An aspartate stands at one edge of the site studied here, on a DUF6310 domain-containing protein from Cystobacterineae. Nearby run an alanine-rich helix and a loop containing a proline. All structures and binding outcomes below come from computation; none has been measured.

Target: MQRETNPAPERSGSTRGPSAPLATEHRRPECDPVPVPHRGGDDAHNQCADRFPPNRYPGKDVLVHGKRIDALHVGKRVLWEIKTDPFDTYSDFLQEQVAGNQVEELQSERTTATACGYDFVVGVSSAAHQAVLLALEPNLGLVVTGCKR

Starting minibinder, 92 residues: QALRLLGFSAREERLVRQFLRYYLRALAAALRRIPPSDNSIAISAILNFWIRRLNRRFGVNLSPDEFRRLIERYARSSSSSSSSRRRRRRRR

Structure prediction before any mutation:
Amino acid sequence: MQRETNPAPERSGSTRGPSAPLATEHRRPECDPVPVPHRGGDDAHNQCADRFPPNRYPGKDVLVHGKRIDALHVGKRVLWEIKTDPFDTYSDFLQEQVAGNQVEELQSERTTATACGYDFVVGVSSAAHQAVLLALEPNLGLVVTGCKR
Amino acid sequence: QALRLLGFSAREERLVRQFLRYYLRALAAALRRIPPSDNSIAISAILNFWIRRLNRRFGVNLSPDEFRRLIERYARSSSSSSSSRRRRRRRR
């Protein structure tokens, strides 16, 4: 009978978060969704992110390959980013800056999401916001949520 | 052509035509995905946004009416060229 008293090494990343079918998760643990509390949004944003998709992890964002995404859709491999900007009230200059920055961010998030086997959808609060983002990047999946601040 | 009347060089004219082509594709793609009830809002938002981008990029100051006329001339010119090749059936 052997005697062994190893201090147990702590395993990082032992948090479970399986949400995708096995065939599409192709053994990349960095693509596993990790639920984390909502951060950086106010109550109106976070309520929209939980209700509209709807969110599989209410109250939580998900980390996917180092990107913090607002929601993972219930029962689907769809990652959601929610924008609640009152875009139609912005000056023309602010609209251009905000929309340009958002397209860059969303394309980066979409690239990460699709590389990890997720679809990527953006929810915006107004038709004007949707229209401008689609005109800048027509390949974004964009919907109008109607969520108001 | 209409672009020369706005004072664009030949090189600028090519870039403006490319810009307008991208705008028309972007508008069409957006409208396919936007509920029809939002079309007028979407068209207005996209038009205003792209006028500002064009004015900034090319150092001009087009009004919305001037931009619409530019689009119409571009669309007529491009469409005409394509269609006339196919419609030229003759009978002497």
């Amino acid at each position: 009978m052997q005697r062994e008293t190893n201090p147990a090494p702590e395993r990082s990343g032992s948090t479970r978060g399986p949400s995708a079918p096995l065939a599409t998760e192709h053994r990349r643990p960095e693509c596993d969704p990790v639920p984390v509390p909502h951060r950086g949004g106010d109550d109106a944003h976070n309520q929209c992110a939980d209700r509209f998709p709807p969110n599989r992890y209410p109250g939580k964002d998900v980390l996917v390959h180092g990107k913090r995404i607002d929601a993972l859709h219930v029962g689907k491999r769809v990652l959601w980013e929610i924008k609640t900007d009152p875009f139609d009230t912005y000056s023309d200059f602010l609209q251009e800056q905000v929309a340009g920055n958002q397209v860059e961010e969303l394309q980066s998030e979409r690239t990460t999401a699709t590389a990890c086997g997720y679809d990527f959808v953006v929810g915006v609060s107004s038709a004007a916001h949707q229209a401008v983002l689609l005109a800048l990047e027509p390949n974004l999946g964009l919907v109008v949520t109607g969520c108001k601040r | 052509q209409a672009l020369r009347l706005l004072g664009f060089s030949a090189r600028e004219e090519r870039l403006v035509r490319q810009f307008l082509r991208y705008y028309l594709r972007a508008l069409a793609a957006a409208l396919r995905r936007i509920p029809p009830s939002d079309n007028s809002i979407a068209i207005s938002a996209i038009l205003n946004f792209w006028i500002r981008r064009l004015n900034r990029r090319f150092g001009v100051n087009l009004s919305p009416d001037e931009f619409r006329r530019l689009i119409e001339r571009y669309a007529r010119s491009s469409s005409s060229s394509s269609s006339s090749r196919r419609r030229r059936r003759r009978r002497r």

The binder meets the site mainly through its first two helices. Each candidate carries replacements in the binder and is compared with the parent, the best design up to that point.

Q: Ala26, in helix 1, rests on target Ala135. Is Ala26Gly predicted to outperform the parent?

A: Yes, and it is carried forward. Glycine only grazes Ala135, and binder Tyr22 loses its hydrogen bond to the backbone of target Leu136. These contacts do not explain the gain.

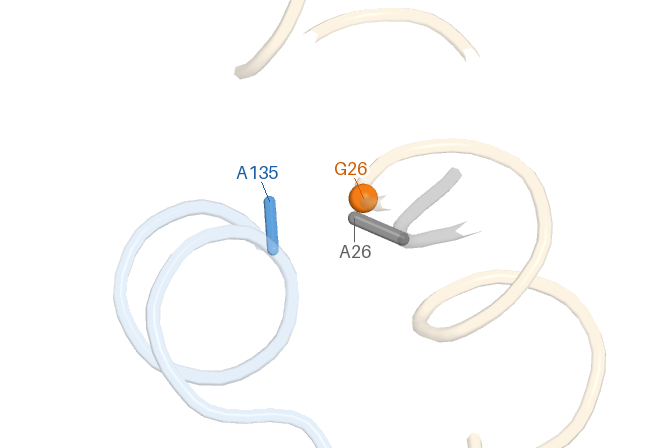
Ala26Gly beside target Ala135, with the old side chain gray, the new one orange and target residues blue. Only one of the repeated predictions is pictured each time, with dashes for its possible hydrogen bonds; the description keeps to bonds found in a majority of the models.

Q: In helix 2, Asp38 touches target Ala127, while Arg52 forms a salt bridge with target Asp92 and a hydrogen bond to Gln95. Would Asp38Ala with Arg52Ser be expected to bind better or worse?

A: Far worse, with no reliable placement on the target. Both side chains shorten and lose their charge, so neither can be singled out.

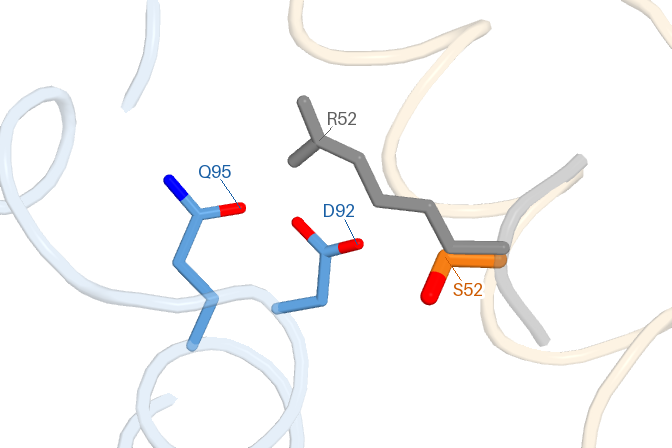
Arg52Ser, overlaid on the parent's pose, with target Asp92 and Gln95.

Q: Asn48, in helix 2, has no lasting target contact. Is Asn48Arg a stronger predicted binder, a weaker one, or unchanged?

A: Stronger, and it becomes the parent. Arg48 forms a salt bridge with target Asp92, probably because it has the reach and positive charge that asparagine lacks.

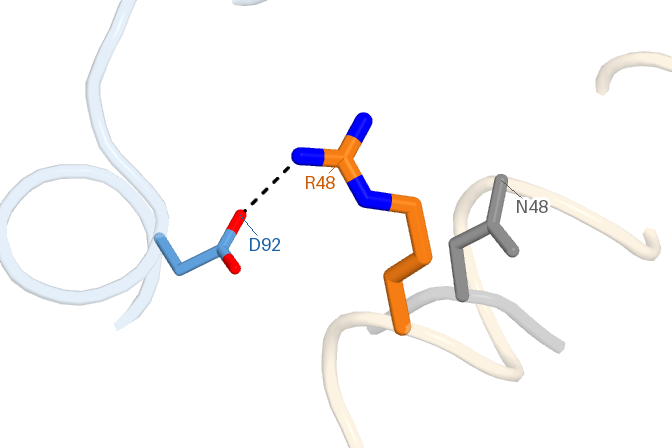
Asn48Arg with target Asp92.

Q: Ile41, in helix 2, lies against target Ala127 and Ala128. Does Ile41Arg cost any predicted binding?

A: Yes, a great deal, and no convincing complex emerges. Two alanines offer a nonpolar surface that likely suits isoleucine better than a long, charged side chain.

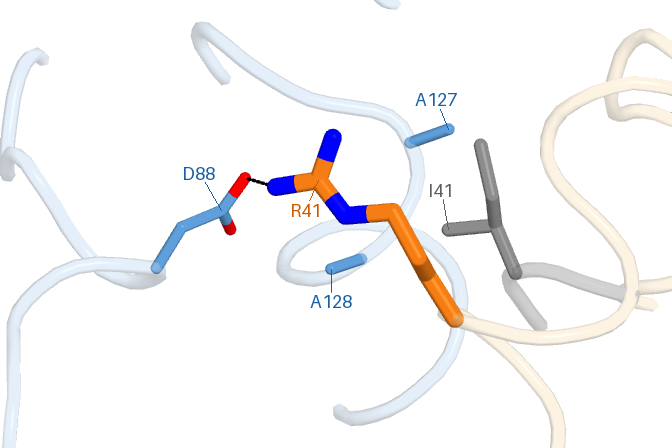
Ile41Arg with target Asp88, Ala127 and Ala128.

Q: Ala42, in helix 2, just brushes target Ala131. Is Ala42Val tolerated without loss of predicted affinity?

A: No, the loss is large and the docking uncertain. There may be too little room between the helices for valine's two extra methyl groups.

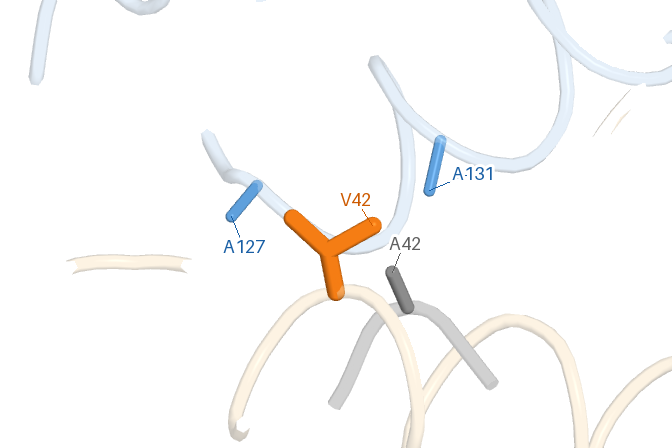
Ala42Val with target Ala127 and Ala131.

Q: Arg33, in helix 1, leans on target Leu134 and hydrogen-bonds to the backbone of Pro138 and Leu140. Binder loop residue Ile34 touches target Gln130, and Ile41 covers target Ala127 and Ala128. Do Arg33Thr, Ile34Lys and Ile41Leu together outperform the parent in the prediction?

A: No, they fall far short, with no dependable pose. Threonine probably cannot reach the target loop, but any of the three replacements could contribute.

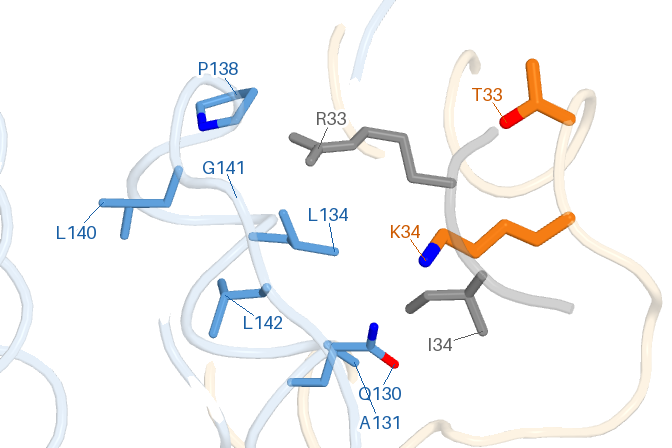
Arg33Thr and Ile34Lys, overlaid on the parent's pose, near target Gln130, Leu134, Pro138 and Leu140.

Q: Ile43, in helix 2, makes no persistent contact with the target. Would Ile43Leu be expected to bind better or worse?

A: Far worse. Leucine makes no such contact either, so the interface offers no explanation. The binder's own packing may be disturbed.

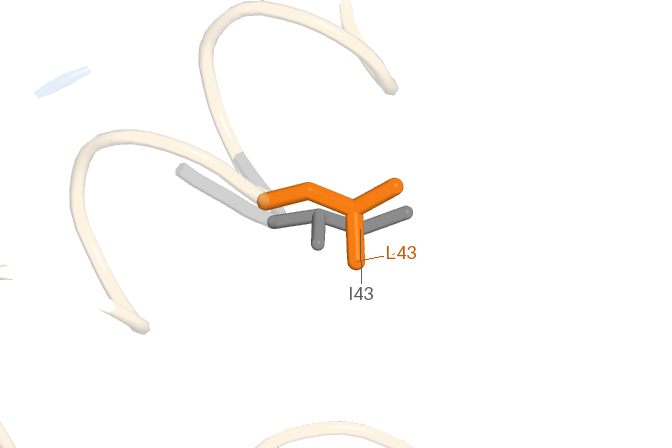
Ile43Leu, with no target residue near enough to draw.

Q: Arg33 links helix 1 to target Leu134 and the backbone of Pro138 and Leu140. Is Arg33Pro predicted to be stronger, weaker or unchanged?

A: Much weaker, with no trustworthy placement. Proline cannot donate those hydrogen bonds and may also distort the helix.

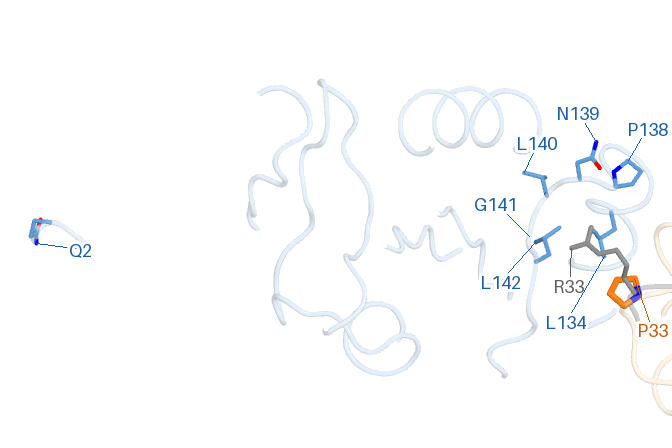
Arg33Pro near target Leu134, Pro138 and Leu140.

Q: The same arginine combines packing on target Leu134 with hydrogen bonds to the loop. Does Arg33Phe cost any predicted binding?

A: Yes, heavily, and the pose is unresolved. Phenylalanine could in principle pack against leucine, but its ring donates no hydrogen bonds. Their absence plausibly accounts for the proline result too.

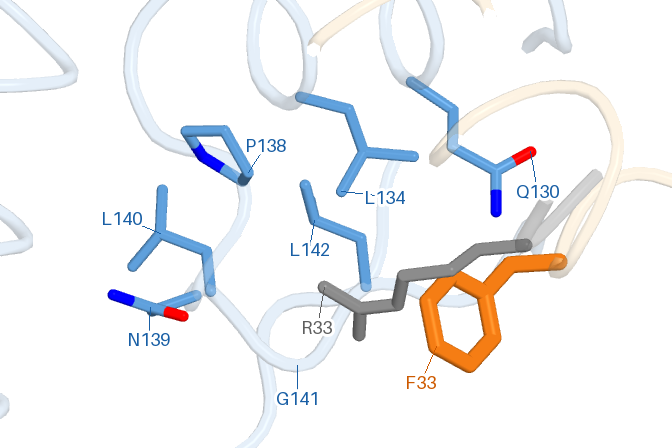
Arg33Phe near target Leu134, Pro138 and Leu140.

Q: Phe49, in helix 2, nestles among target Gln95, Glu96, Ala99, Val132 and Leu136. Is Phe49Ser tolerated without loss of predicted affinity?

A: No, it drops sharply, and no clear binding mode remains. A small polar serine would likely leave this partly hydrophobic pocket unfilled.

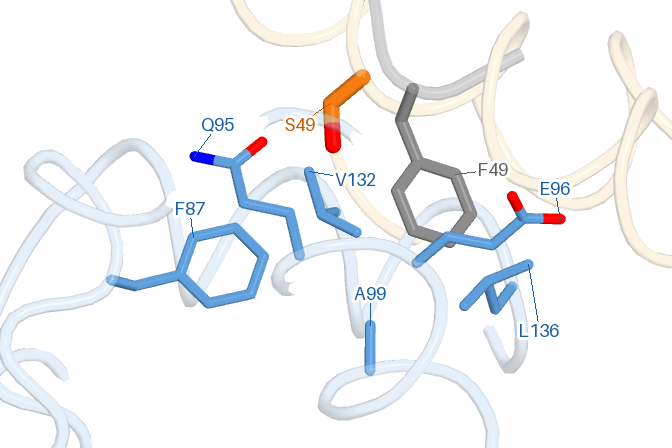
Phe49Ser, overlaid on the parent's pose, with target Gln95, Glu96, Ala99, Val132 and Leu136.

Q: Phe49 spans two target helices, from Ala99 to Val132 and Leu136. Is Phe49Trp predicted to outperform the parent?

A: No, it does far worse and cannot be placed with confidence. Tryptophan is aromatic but larger. Taken with serine, this suggests a pocket sized for phenylalanine.

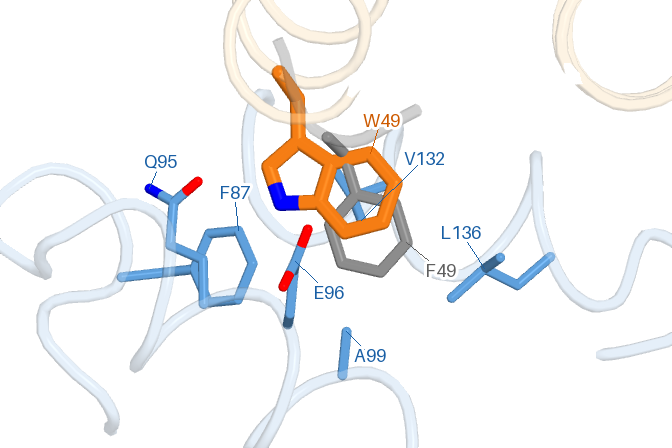
Phe49Trp with target Gln95, Glu96, Ala99, Val132 and Leu136.

Q: Ala2, near the binder's start, and Glu13, in helix 1, have no regular target contacts, while Ile34 touches target Gln130. Would Ala2Asp, Glu13Arg and Ile34Val together be expected to bind better or worse?

A: Better, and all three are kept. Asp2 and Arg13 gain no lasting contacts, and Val34 lightly touches target Gln130 and Leu134. Nothing here explains the gain or assigns it to one replacement.

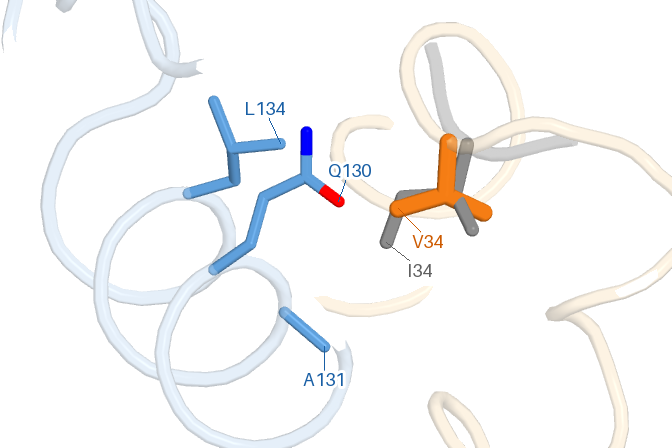
Ile34Val with target Gln130, Ala131 and Leu134.

Q: Asp38 sits against target Ala127. Is Asp38Met a stronger predicted binder, a weaker one, or unchanged?

A: Much weaker, without a credible pose. Aspartate near the start of a helix often stabilizes it, a role that neither methionine nor the earlier alanine would fill well. That may matter more than the contact itself.

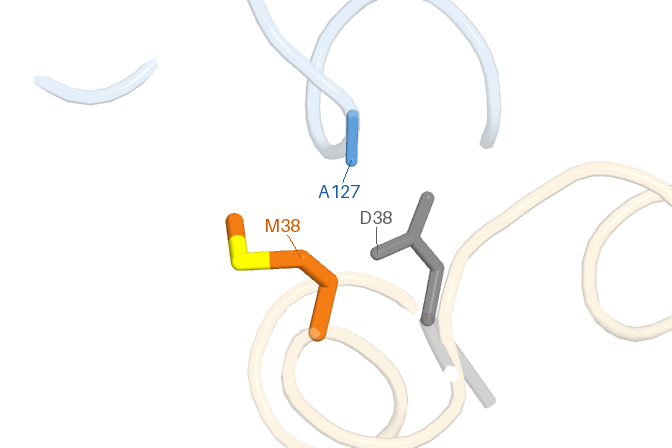
Asp38Met with target Ala127.

Q: In helix 1, Tyr22 now lacks a stable target contact and Ala29 touches target Pro138. In helix 2, Ile46 lies on target Ala131 and Ala135. Do Tyr22Asp, Ala29Ile and Ile46Leu together cost any predicted binding?

A: Yes, a great deal. Asp22 finds no partner, Ile29 still meets Pro138, and Leu46 keeps Ala131 but trades Ala135 for target Val132. The shifted packing may hurt, though this candidate cannot separate the three effects.

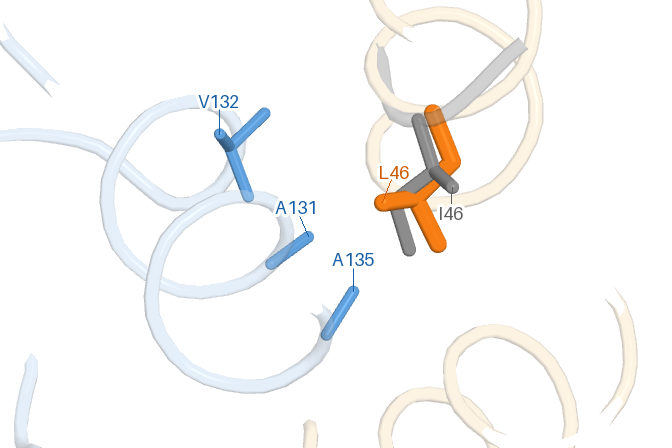
Ile46Leu with target Ala131, Val132 and Ala135.

Q: Val34, in the binder's loop, skims target Gln130 and Leu134. Is Val34Ala tolerated without loss of predicted affinity?

A: No, the loss is large and the placement doubtful. Such light contacts hardly explain it. A branched nonpolar side chain, whether valine or isoleucine, may help shape the loop.

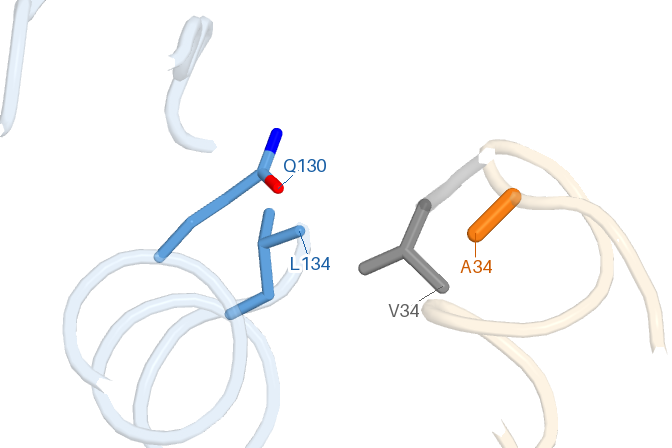
Val34Ala, overlaid on the parent's pose, with target Gln130 and Leu134.

Q: Ile46 rests on target Ala131 and Ala135. Is Ile46Leu alone predicted to outperform the parent?

A: No, it falls far behind, with no settled pose. Leucine has the same volume but branches farther from the backbone, so shape probably matters against these alanines. This replacement could suffice to explain the earlier triple's decline.

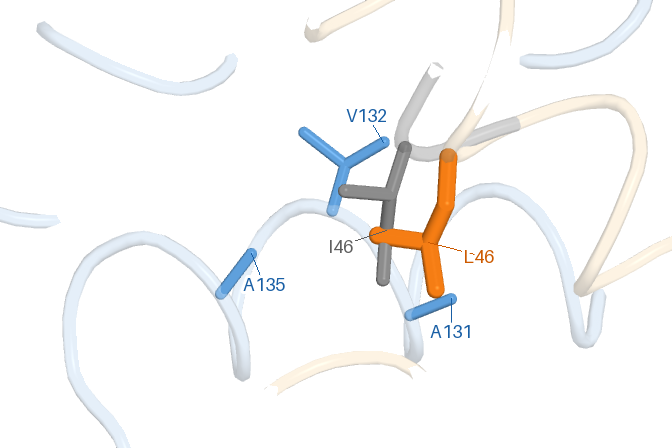
Ile46Leu alone, with target Ala131, Val132 and Ala135.

Q: Arg52 now packs against target Asp92 and Phe93, while Arg89, in the binder's tail, has no steady partner on the target. Would Arg52Gly with Arg89Leu be expected to bind better or worse?

A: Better, and both are kept. Neither new residue holds a target contact, but binder Arg56 gains a hydrogen bond to the backbone of Asp92. With Arg48 supplying the salt bridge, removing Arg52 may make room for Arg56, although the two replacements are not tested separately.

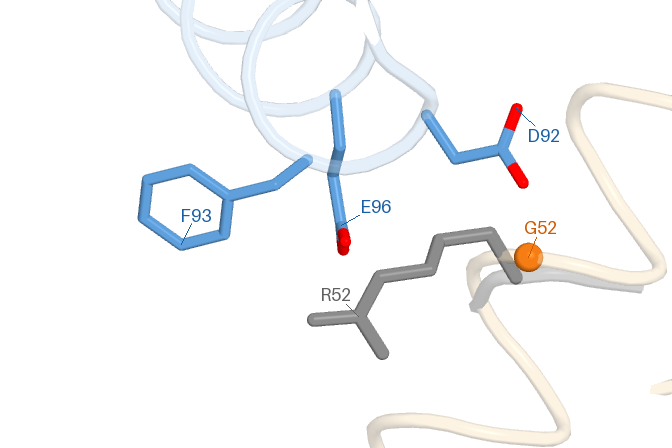
Arg52Gly with target Asp92, Phe93 and Glu96.

This last candidate is the best overall and is predicted to bind far better than the start, with a confidently modelled interface. It carries Ala2Asp, Glu13Arg, Ala26Gly, Ile34Val, Asn48Arg, Arg52Gly and Arg89Leu.

Final sequence: QDLRLLGFSARERRLVRQFLRYYLRGLAAALRRVPPSDNSIAISAILRFWIGRLNRRFGVNLSPDEFRRLIERYARSSSSSSSSRRRRLRRR

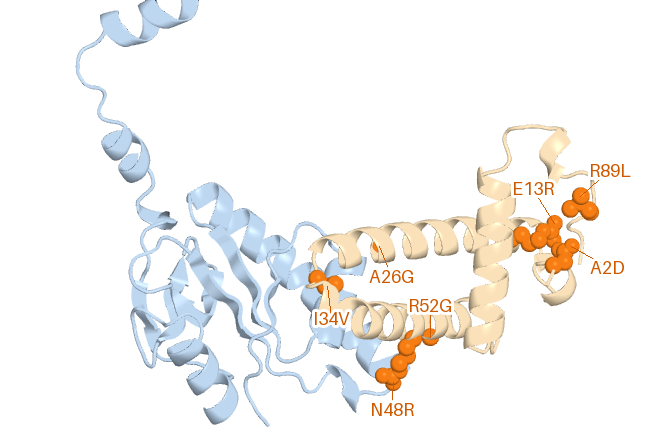
The final complex, with the target pale blue, the binder pale orange and side chains that differ from the start as orange spheres.

The predictions favor a closely fitted nonpolar core against this target. Binder Ile41 and Ile46 cover the alanine-rich helix, position 42 stays small, and Phe49 fills the pocket beside target Ala99, Val132 and Leu136.

At one edge, the predictions favor binder Arg33 reaching the backbone of target Pro138 and Leu140. At the acidic edge they favor positive charge, with binder Arg48 pairing with target Asp92, and Arg53 and Arg56 with target Glu96. They also favor keeping glycine at binder position 26, valine or isoleucine at 34, Asp38 and Ile43, despite their sparse or absent contacts.

The changes to avoid, by these predictions, are a positive charge at 41, extra bulk at 42, a much smaller or larger residue at 49, and loss of hydrogen bonding at 33. Even swapping isoleucine for leucine, at 43 or 46, carries a large predicted cost.